# Editing a minibinder against prefoldin subunit 6

The target is prefoldin subunit 6 from Saccharomycetales.

Target sequence: MSELGAKYQQLQNELEEFIVARQKLETQLQENKIVNEEFDQLEEDTPVYKLTGNVLLPVEQSEARTNVDKRLEFIETEITRCEKNIRDKQEELEKMRSELIKLNNTAASTGPGR

Starting binder: GASAASLKVPYLIFDEDMPDDGPSPEEILALFAEILRDELAALSPEERERFLRELREVVYRTVARRARIRARGRAARAQ

The two are predicted to dock like this:
Amino acid sequence: MSELGAKYQQLQNELEEFIVARQKLETQLQENKIVNEEFDQLEEDTPVYKLTGNVLLPVEQSEARTNVDKRLEFIETEITRCEKNIRDKQEELEKMRSELIKLNNTAASTGPGR
Amino acid sequence: GASAASLKVPYLIFDEDMPDDGPSPEEILALFAEILRDELAALSPEERERFLRELREVVYRTVARRARIRARGRAARAQ
């Protein structure tokens, strides 16, 4: 495997890691969005408990709502960063693929042509 | 009993770091029963049964919804 081909493979592996990370963040986003929607339907005096490991802890509803909002904002920011990294890596891979094609075409045109 | 009308069925949320295969709905219900032991004991038998039935619905719905969303996420990452 050429040095350029090995680098191409490394970049593809990095791209895949960003895609997997983005999908994990999407799952977290959906979970928190559902919680946020359900908070909108709760009566103000409904007690809220958070499950942490095997322990249920009471949480004030207003504090829980604020925490969900902060998590949604953080997750959306992280998704945007992952999407940028994915686009940047895809562009990098496309440039490297084009260079590999040009190198092969140059070799082919000196061989057969003339 | 006492002010049974004031005991409301709680809402359940999960900590962000909970694993996909966390406690079962029945394990979570057991945790609630322990935490609310004194409050449940203050209810009439009929009120207690209604409260636990409603709590069960909340817990099962919440766990099932989370499990469904996380299973879809795992399947998407495995593609």

All structures and binding effects here are computed, and would need experiments to confirm them.

## Met18→Gln

The binder's loop residue Met18 rests against target Leu51, Thr52 and Gly53. With glutamine there, predicted affinity is essentially unchanged. Gln18 hydrogen-bonds to the Gly53 backbone but leaves Thr52, perhaps an even trade. The starting design remains the incumbent, the best so far.

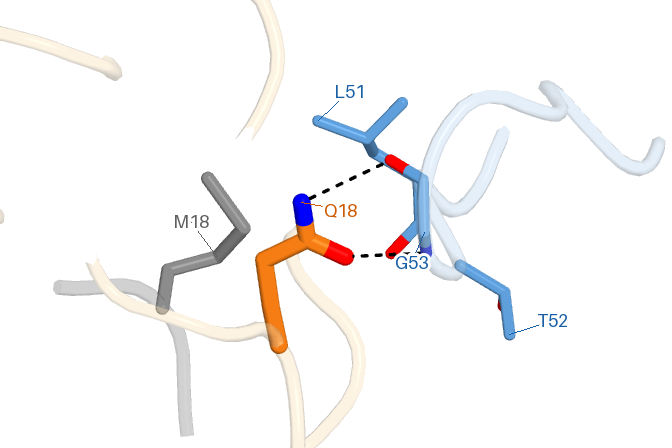
Met18→Gln, with the old side chain gray, the new one orange, and target Leu51, Thr52 and Gly53 blue. These views use one predicted model apiece and draw its polar contacts as dashes; the text counts only contacts that most of the models share.

## Leu12→Tyr, Met18→Trp, Phe32→Tyr, Leu36→Tyr

Binder Leu12 and Leu36 graze target Tyr49, Phe32 lies against Tyr49 and Leu56, and Met18 meets Leu51 through Gly53. Predicted affinity falls sharply. All three new tyrosines reach Tyr49, but Trp18 has no lasting contact, and the binder's strand loses target Val48. Crowding may be responsible.

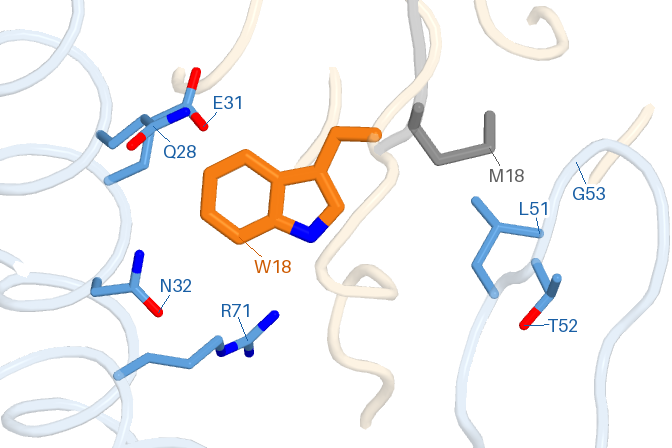
Met18→Trp, shown with target Leu51, Thr52 and Gly53.

## Val9→Phe, Tyr11→Arg, Asp15→Gln, Leu31→Phe

Binder Tyr11 nestles among target Glu38, Phe39, Leu42 and Val48. Val9 brushes target Pro47, Asp15 pairs backbones with Leu51, and Leu31 meets Asn54 and Leu56. Predicted binding is far weaker. The mutant cannot be placed reliably, so contacts offer no explanation, though arginine seems ill suited to Tyr11's largely hydrophobic site.

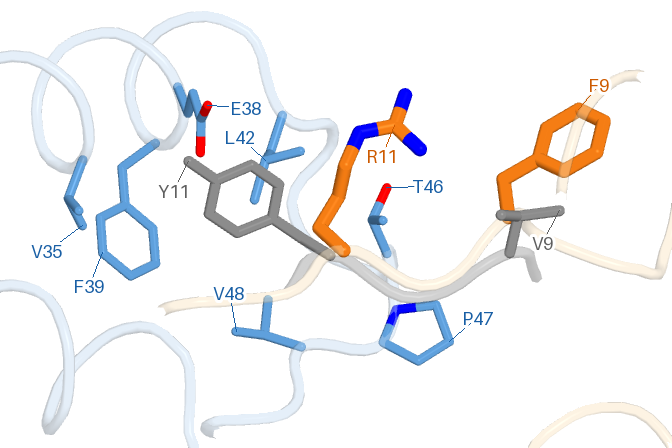
Tyr11→Arg and Val9→Phe, with target Glu38, Phe39, Leu42 and Pro47.

## Asp15→Lys, Arg65→Phe, Ala76→Thr, Arg77→Gln

Binder Asp15 touches target Lys50 and Thr52. In the binder's third helix, Arg65 forms a salt bridge with target Glu38, while Ala76 and Arg77 meet Gln23. These edits are expected to hurt. Lys15 leaves Lys50, possibly through charge repulsion, and the three helix positions lose nearly all contact.

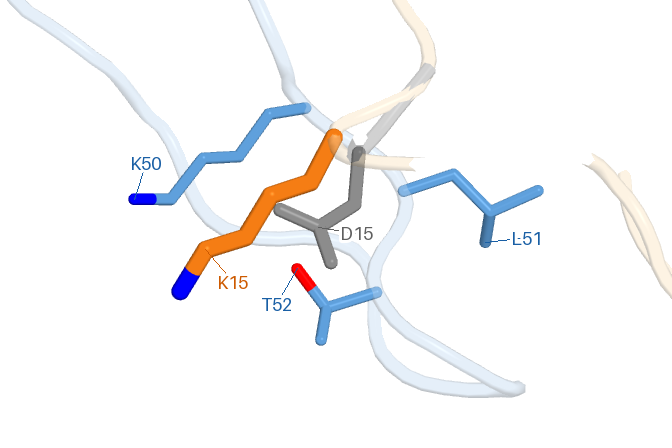
Asp15→Lys, with target Lys50, Leu51 and Thr52.

## Lys8→Arg, Pro23→Val, Arg65→Gly, Arg66→Leu

Binder Lys8 forms salt bridges with target Glu43 and Asp45, Arg65 with Glu38, and Arg66 with Glu31, while Pro23 touches Leu51. Predicted affinity decreases. Arg8 and Val23 keep their partners, but both helix positions lose their bridges, a plausible cost that this mutant cannot isolate.

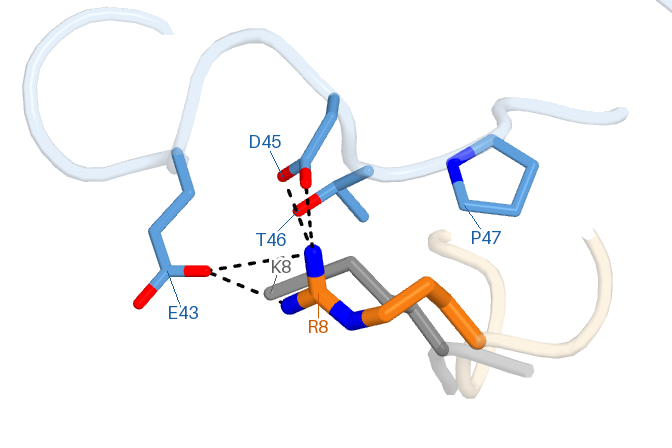
Lys8→Arg, with target Glu43, Asp45 and Pro47.

## Phe14→Leu

Phe14, on the binder's strand, leans on target Leu51. Predicted affinity rises with leucine, and this mutant becomes the incumbent. Leu14 touches the same residue, so the contacts do not explain the gain. A smaller aliphatic side chain may simply fit more comfortably than a ring.

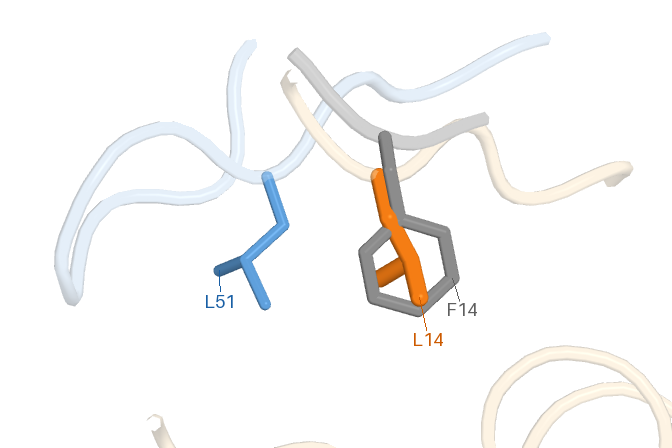
Phe14→Leu beside target Leu51.

## Arg77→Phe

In the incumbent, Arg77 lies along target Val20, Gln23 and Lys24. Predicted binding stays about the same, and the edit is not kept. Phe77 touches only Val20, suggesting that the other contacts at this helix tip contribute little.

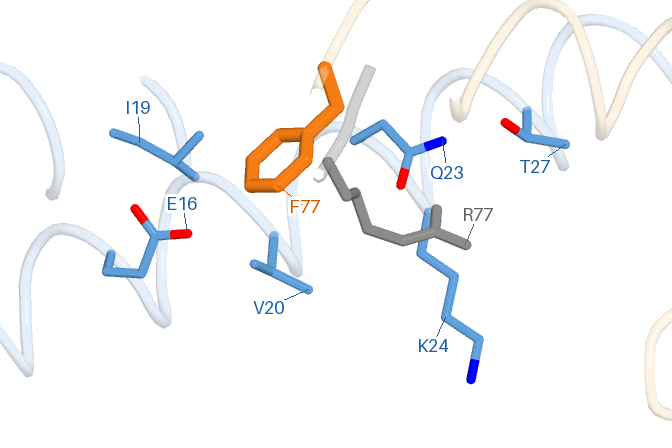
Arg77→Phe, with target Val20, Gln23 and Lys24.

## Lys8→Glu, Ile28→Ala, Phe32→Met, Arg66→Lys

Binder Lys8 pairs with target Glu43 and Asp45, Ile28 touches Leu51, Phe32 covers Tyr49 and Leu56, and Arg66 meets Glu31. Predicted affinity decreases steeply. Glu8 now faces like charges, Ala28 no longer reaches Leu51, and Lys66 disengages, although Met32 keeps its partners. Repulsion and lost packing probably both contribute.

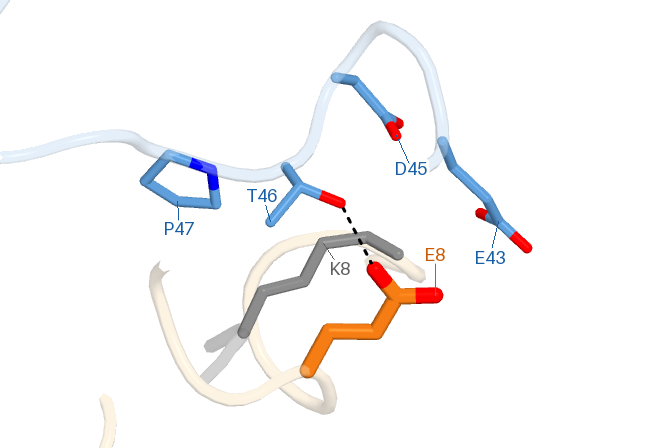
Lys8→Glu, with target Glu43, Asp45 and Thr46.

## Tyr11→Phe

Binder Tyr11 hydrogen-bonds to target Glu38 and sits against Val35, Phe39, Leu42 and Val48. Removing its hydroxyl leaves predicted affinity about level, so tyrosine stays. Phe11 retains the packing and backbone pairing without the Glu38 bond, which suggests that the ring matters more than the hydroxyl.

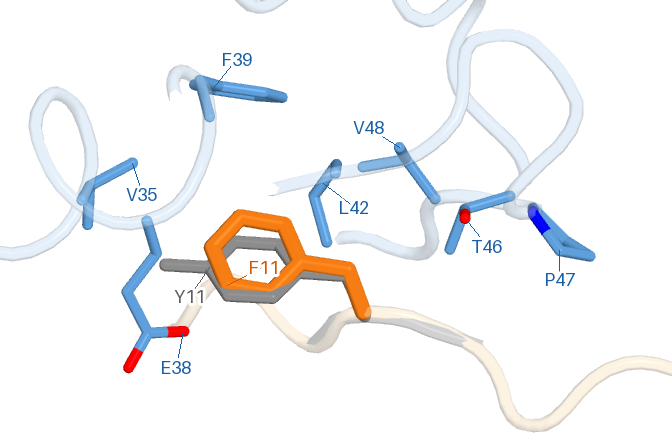
Tyr11→Phe among target Val35, Glu38, Phe39, Leu42 and Val48.

## Leu12→Glu

Binder Leu12 only skims target Tyr49, Leu51 and Leu56. With glutamate, predicted binding is much weaker. Glu12 turns up beside target Val35 and the like-charged Glu38, bonding to the Tyr49 backbone, while the next three binder residues lose contacts. The strand seems to slip out of register, perhaps to keep the charge away from hydrophobic neighbours.

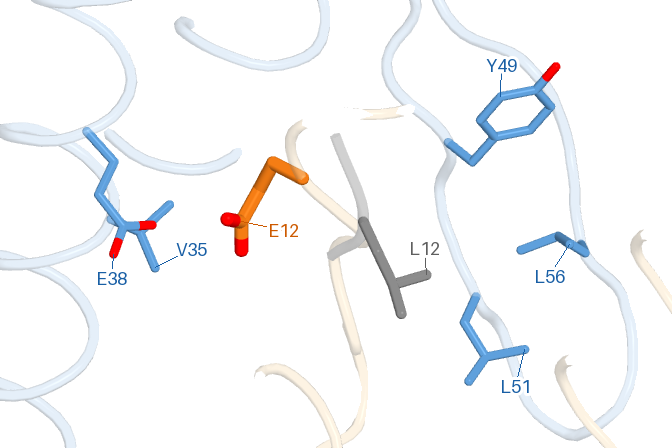
Leu12→Glu, with target Val35, Glu38 and Tyr49.

## Tyr11→Gln, Ile13→Val, Leu14→Tyr, Ile69→Val

Binder Tyr11 and Ile13 share target Phe39 and Val48, Leu14 meets Leu51, and Ile69 touches Thr27, Gln30 and Glu31. Predicted affinity falls. Val13 and Tyr14 keep their partners, but Gln11's packing shrinks to Leu42 and Val69's to Glu31. Losing the ring at position 11 is one likely cause.

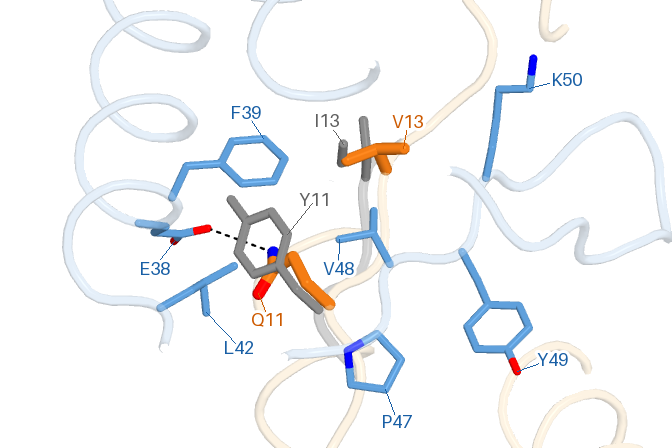
Tyr11→Gln and Ile13→Val, with target Phe39, Leu42 and Val48.

## Ile35→Val

Ile35, in the binder's second helix, contacts target Tyr49 and Leu56. Predicted affinity hardly moves, and the incumbent stands. The valine keeps Tyr49 and gives up Leu56, while binder Asp15 gains a salt bridge to target Lys50. Some bulk here appears dispensable.

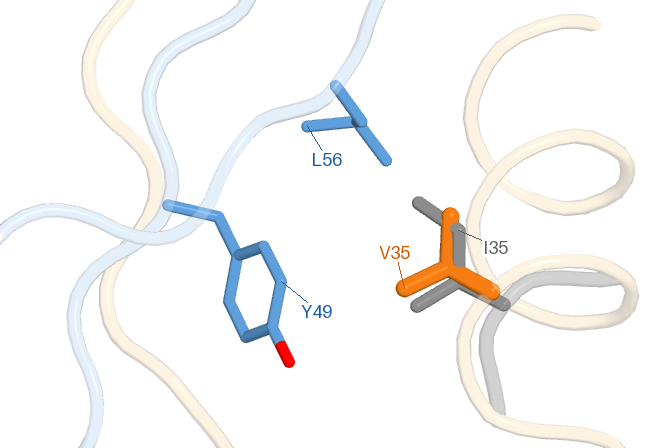
Ile35→Val, with target Tyr49 and Leu56.

## Ile13→Leu, Met18→Gln, Ile35→Ala, Arg65→Gly

Binder Ile13 touches target Phe39, Val48 and Lys50, and Met18 touches Leu51. Binder Ile35 meets target Tyr49 and Leu56, while Arg65 bridges to Glu38. Predicted affinity increases, and all four edits join Leu14 in the new incumbent.

Leu13 exchanges Phe39 for target Val35, Gln18 bonds to the target's Gly53 backbone, and binder Asp15 gains the Lys50 salt bridge. Ala35 and Gly65 make little or no contact. A better seated strand could explain the gain, but no single edit can be credited, and Met18→Gln alone was neutral earlier.

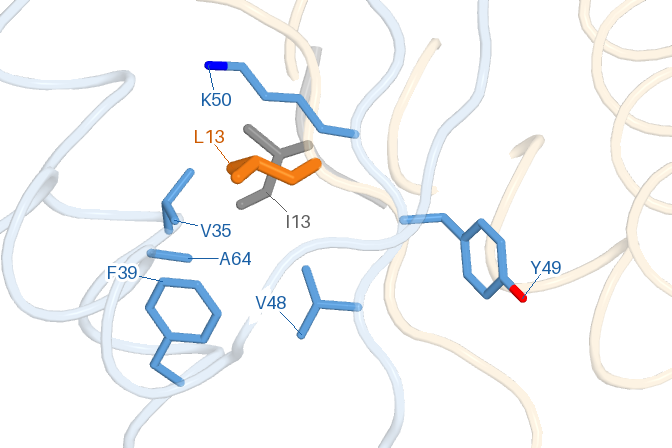
Ile13→Leu, with target Val35, Phe39, Val48 and Lys50.

## Leu12→Ala

Binder Leu12 still makes only glancing contact with target Tyr49, Leu51 and Leu56. Trimming it to alanine is expected to hurt. Ala12 just brushes Tyr49. Since glutamate also fared poorly, leucine's hydrophobic bulk may support the strand more than its light contacts imply.

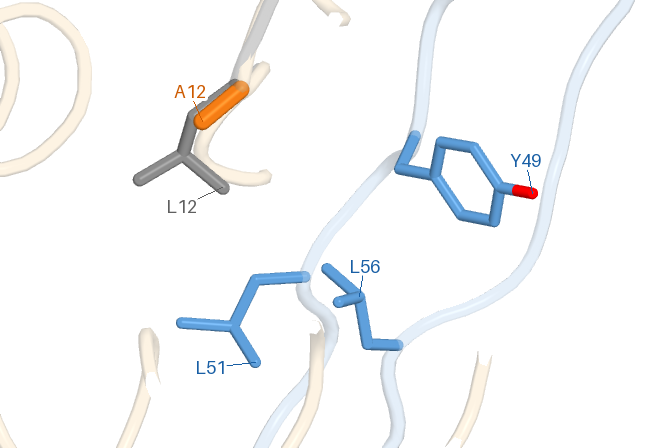
Leu12→Ala, with target Tyr49, Leu51 and Leu56.

## Lys8→His, Gln18→Met, Ala35→Tyr, Arg70→Glu

Binder Lys8 bridges to target Glu43 and Asp45, and Arg70 to Glu31. Gln18 bonds to target Gly53, and Ala35 grazes Tyr49. Predicted binding is far weaker. His8 hydrogen-bonds to Asp45 and Tyr35 presses against Tyr49, but those salt bridges and the Gly53 bond vanish. Poorer charge matching is a likely contributor.

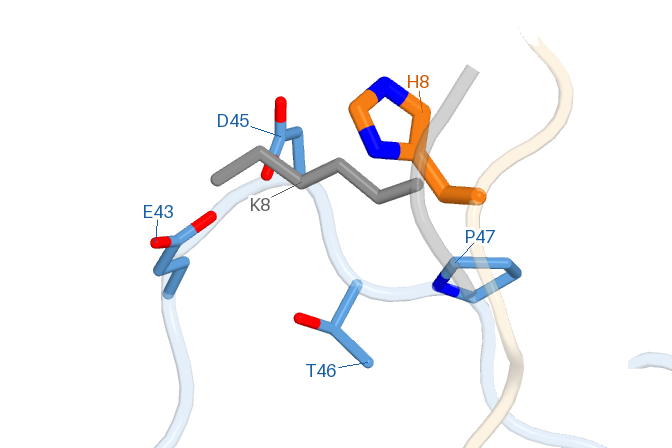
Lys8→His, with target Glu43, Asp45 and Pro47.

## Tyr11→Phe, Leu13→Val, Leu36→Phe, Arg70→Ala

Binder Tyr11 and Leu13 both touch target Val48, Leu36 skims Tyr49, and Arg70 pairs with Glu31. Predicted affinity falls a long way. Phe36 settles against Tyr49, but both strand residues lose Val48 and Ala70 cannot bridge to Glu31. Tyr11→Phe alone was neutral earlier, pointing toward the other edits or their combination.

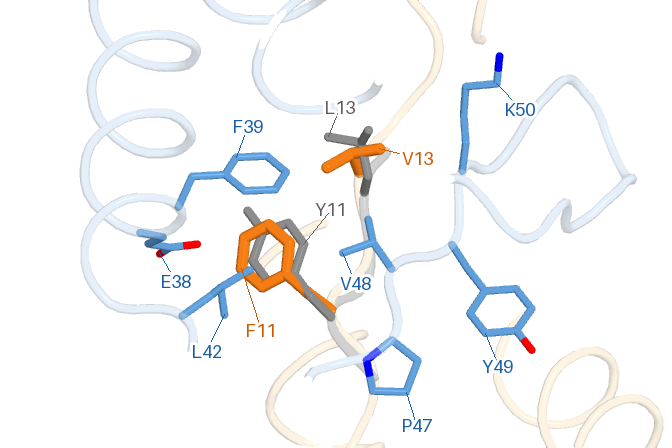
Tyr11→Phe and Leu13→Val, with target Phe39, Val48 and Lys50.

## Lys8→Tyr, Asp15→Glu, Ile28→Leu, Arg72→Lys

Binder Lys8 forms salt bridges with target Glu43 and Asp45, and Asp15 with Lys50. Ile28 contacts target Leu51, and Arg72 brushes Gln30. The combination is expected to hurt badly. Tyr8 and Glu15 remain against the target without their bridges, which may account for the loss. Leu28 keeps Leu51, and Lys72 has no stable partner.

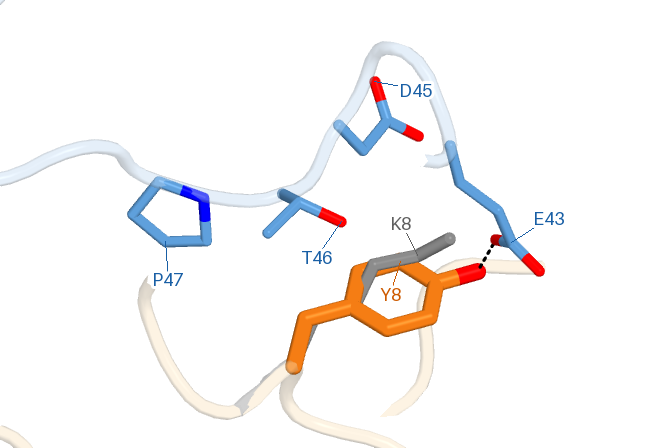
Lys8→Tyr, with target Asp45, Thr46 and Pro47.

## Lys8→Arg, Gln18→Arg, Leu36→Val, Arg66→Lys

Binder Lys8 pairs with target Glu43 and Asp45, and Arg66 with Glu31. Gln18 bonds to target Gly53, and Leu36 grazes Tyr49. Predicted affinity decreases greatly. Arg8, Val36 and Lys66 preserve those contacts, but Arg18 comes away and binder Asp15 loses its bridge to target Lys50. A disturbed binder loop may be responsible.

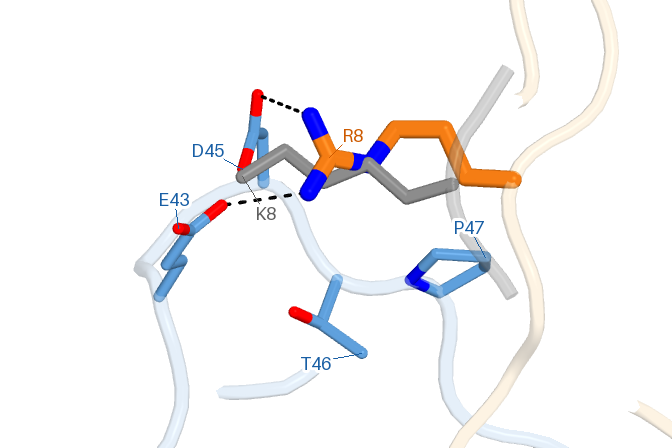
Lys8→Arg, with target Glu43, Asp45 and Pro47.

## Pro10→Glu, Leu12→Ile, Leu36→Val, Arg70→Lys

Binder Pro10 rests on target Pro47 and Tyr49, Leu12 and Leu36 lightly touch Tyr49, and Arg70 bridges to Glu31. Predicted binding is much weaker. No trustworthy bound arrangement emerges, leaving the cause uncertain, although replacing a rigid proline with a charge could unsettle the start of the strand.

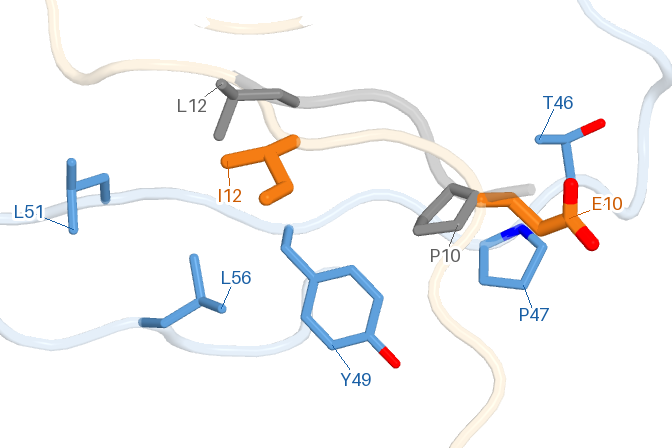
Pro10→Glu and Leu12→Ile, with target Pro47, Tyr49 and Leu51.

## What the predictions favor

The best design carries Ile13→Leu, Phe14→Leu, Met18→Gln, Ile35→Ala and Arg65→Gly. Its predicted binding is far stronger than the starting binder's, and its interface is modelled with confidence.

Best binder: GASAASLKVPYLLLDEDQPDDGPSPEEILALFAEALRDELAALSPEERERFLRELREVVYRTVAGRARIRARGRAARAQ

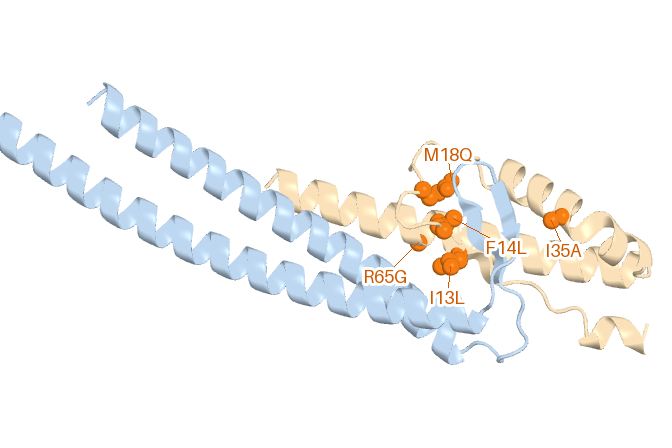
The whole complex, with the target pale blue, the binder pale orange and side chains that differ from the start as orange spheres.

The predictions favor a binder strand that pairs with the target backbone at Pro47, Tyr49 and Leu51. Following Pro10, that strand does best with an aromatic ring at 11 and leucines at 12, 13 and 14. Single edits support Leu12 and Leu14, whereas Leu13 arrives only in combination. Binder Ile28 and Phe32 add hydrophobic cover over target Tyr49, Leu51 and Leu56.

Around this core, the predictions favor matched charges, though the evidence comes from combined edits. That means a positive side chain at binder position 8 for target Glu43 and Asp45, aspartate at 15 for target Lys50, and arginines at 66 and 70 for target Glu31. Glutamine or methionine suits binder position 18, positions 35 and 65 can be small, and 77 tolerates phenylalanine.

The binder changes to avoid, by these predictions, are charging or shrinking Leu12 and, more tentatively, removing the ring at 11, placing tryptophan or arginine at 18, crowding target Tyr49 with extra aromatics, or giving up the positive charges at 8 and 70.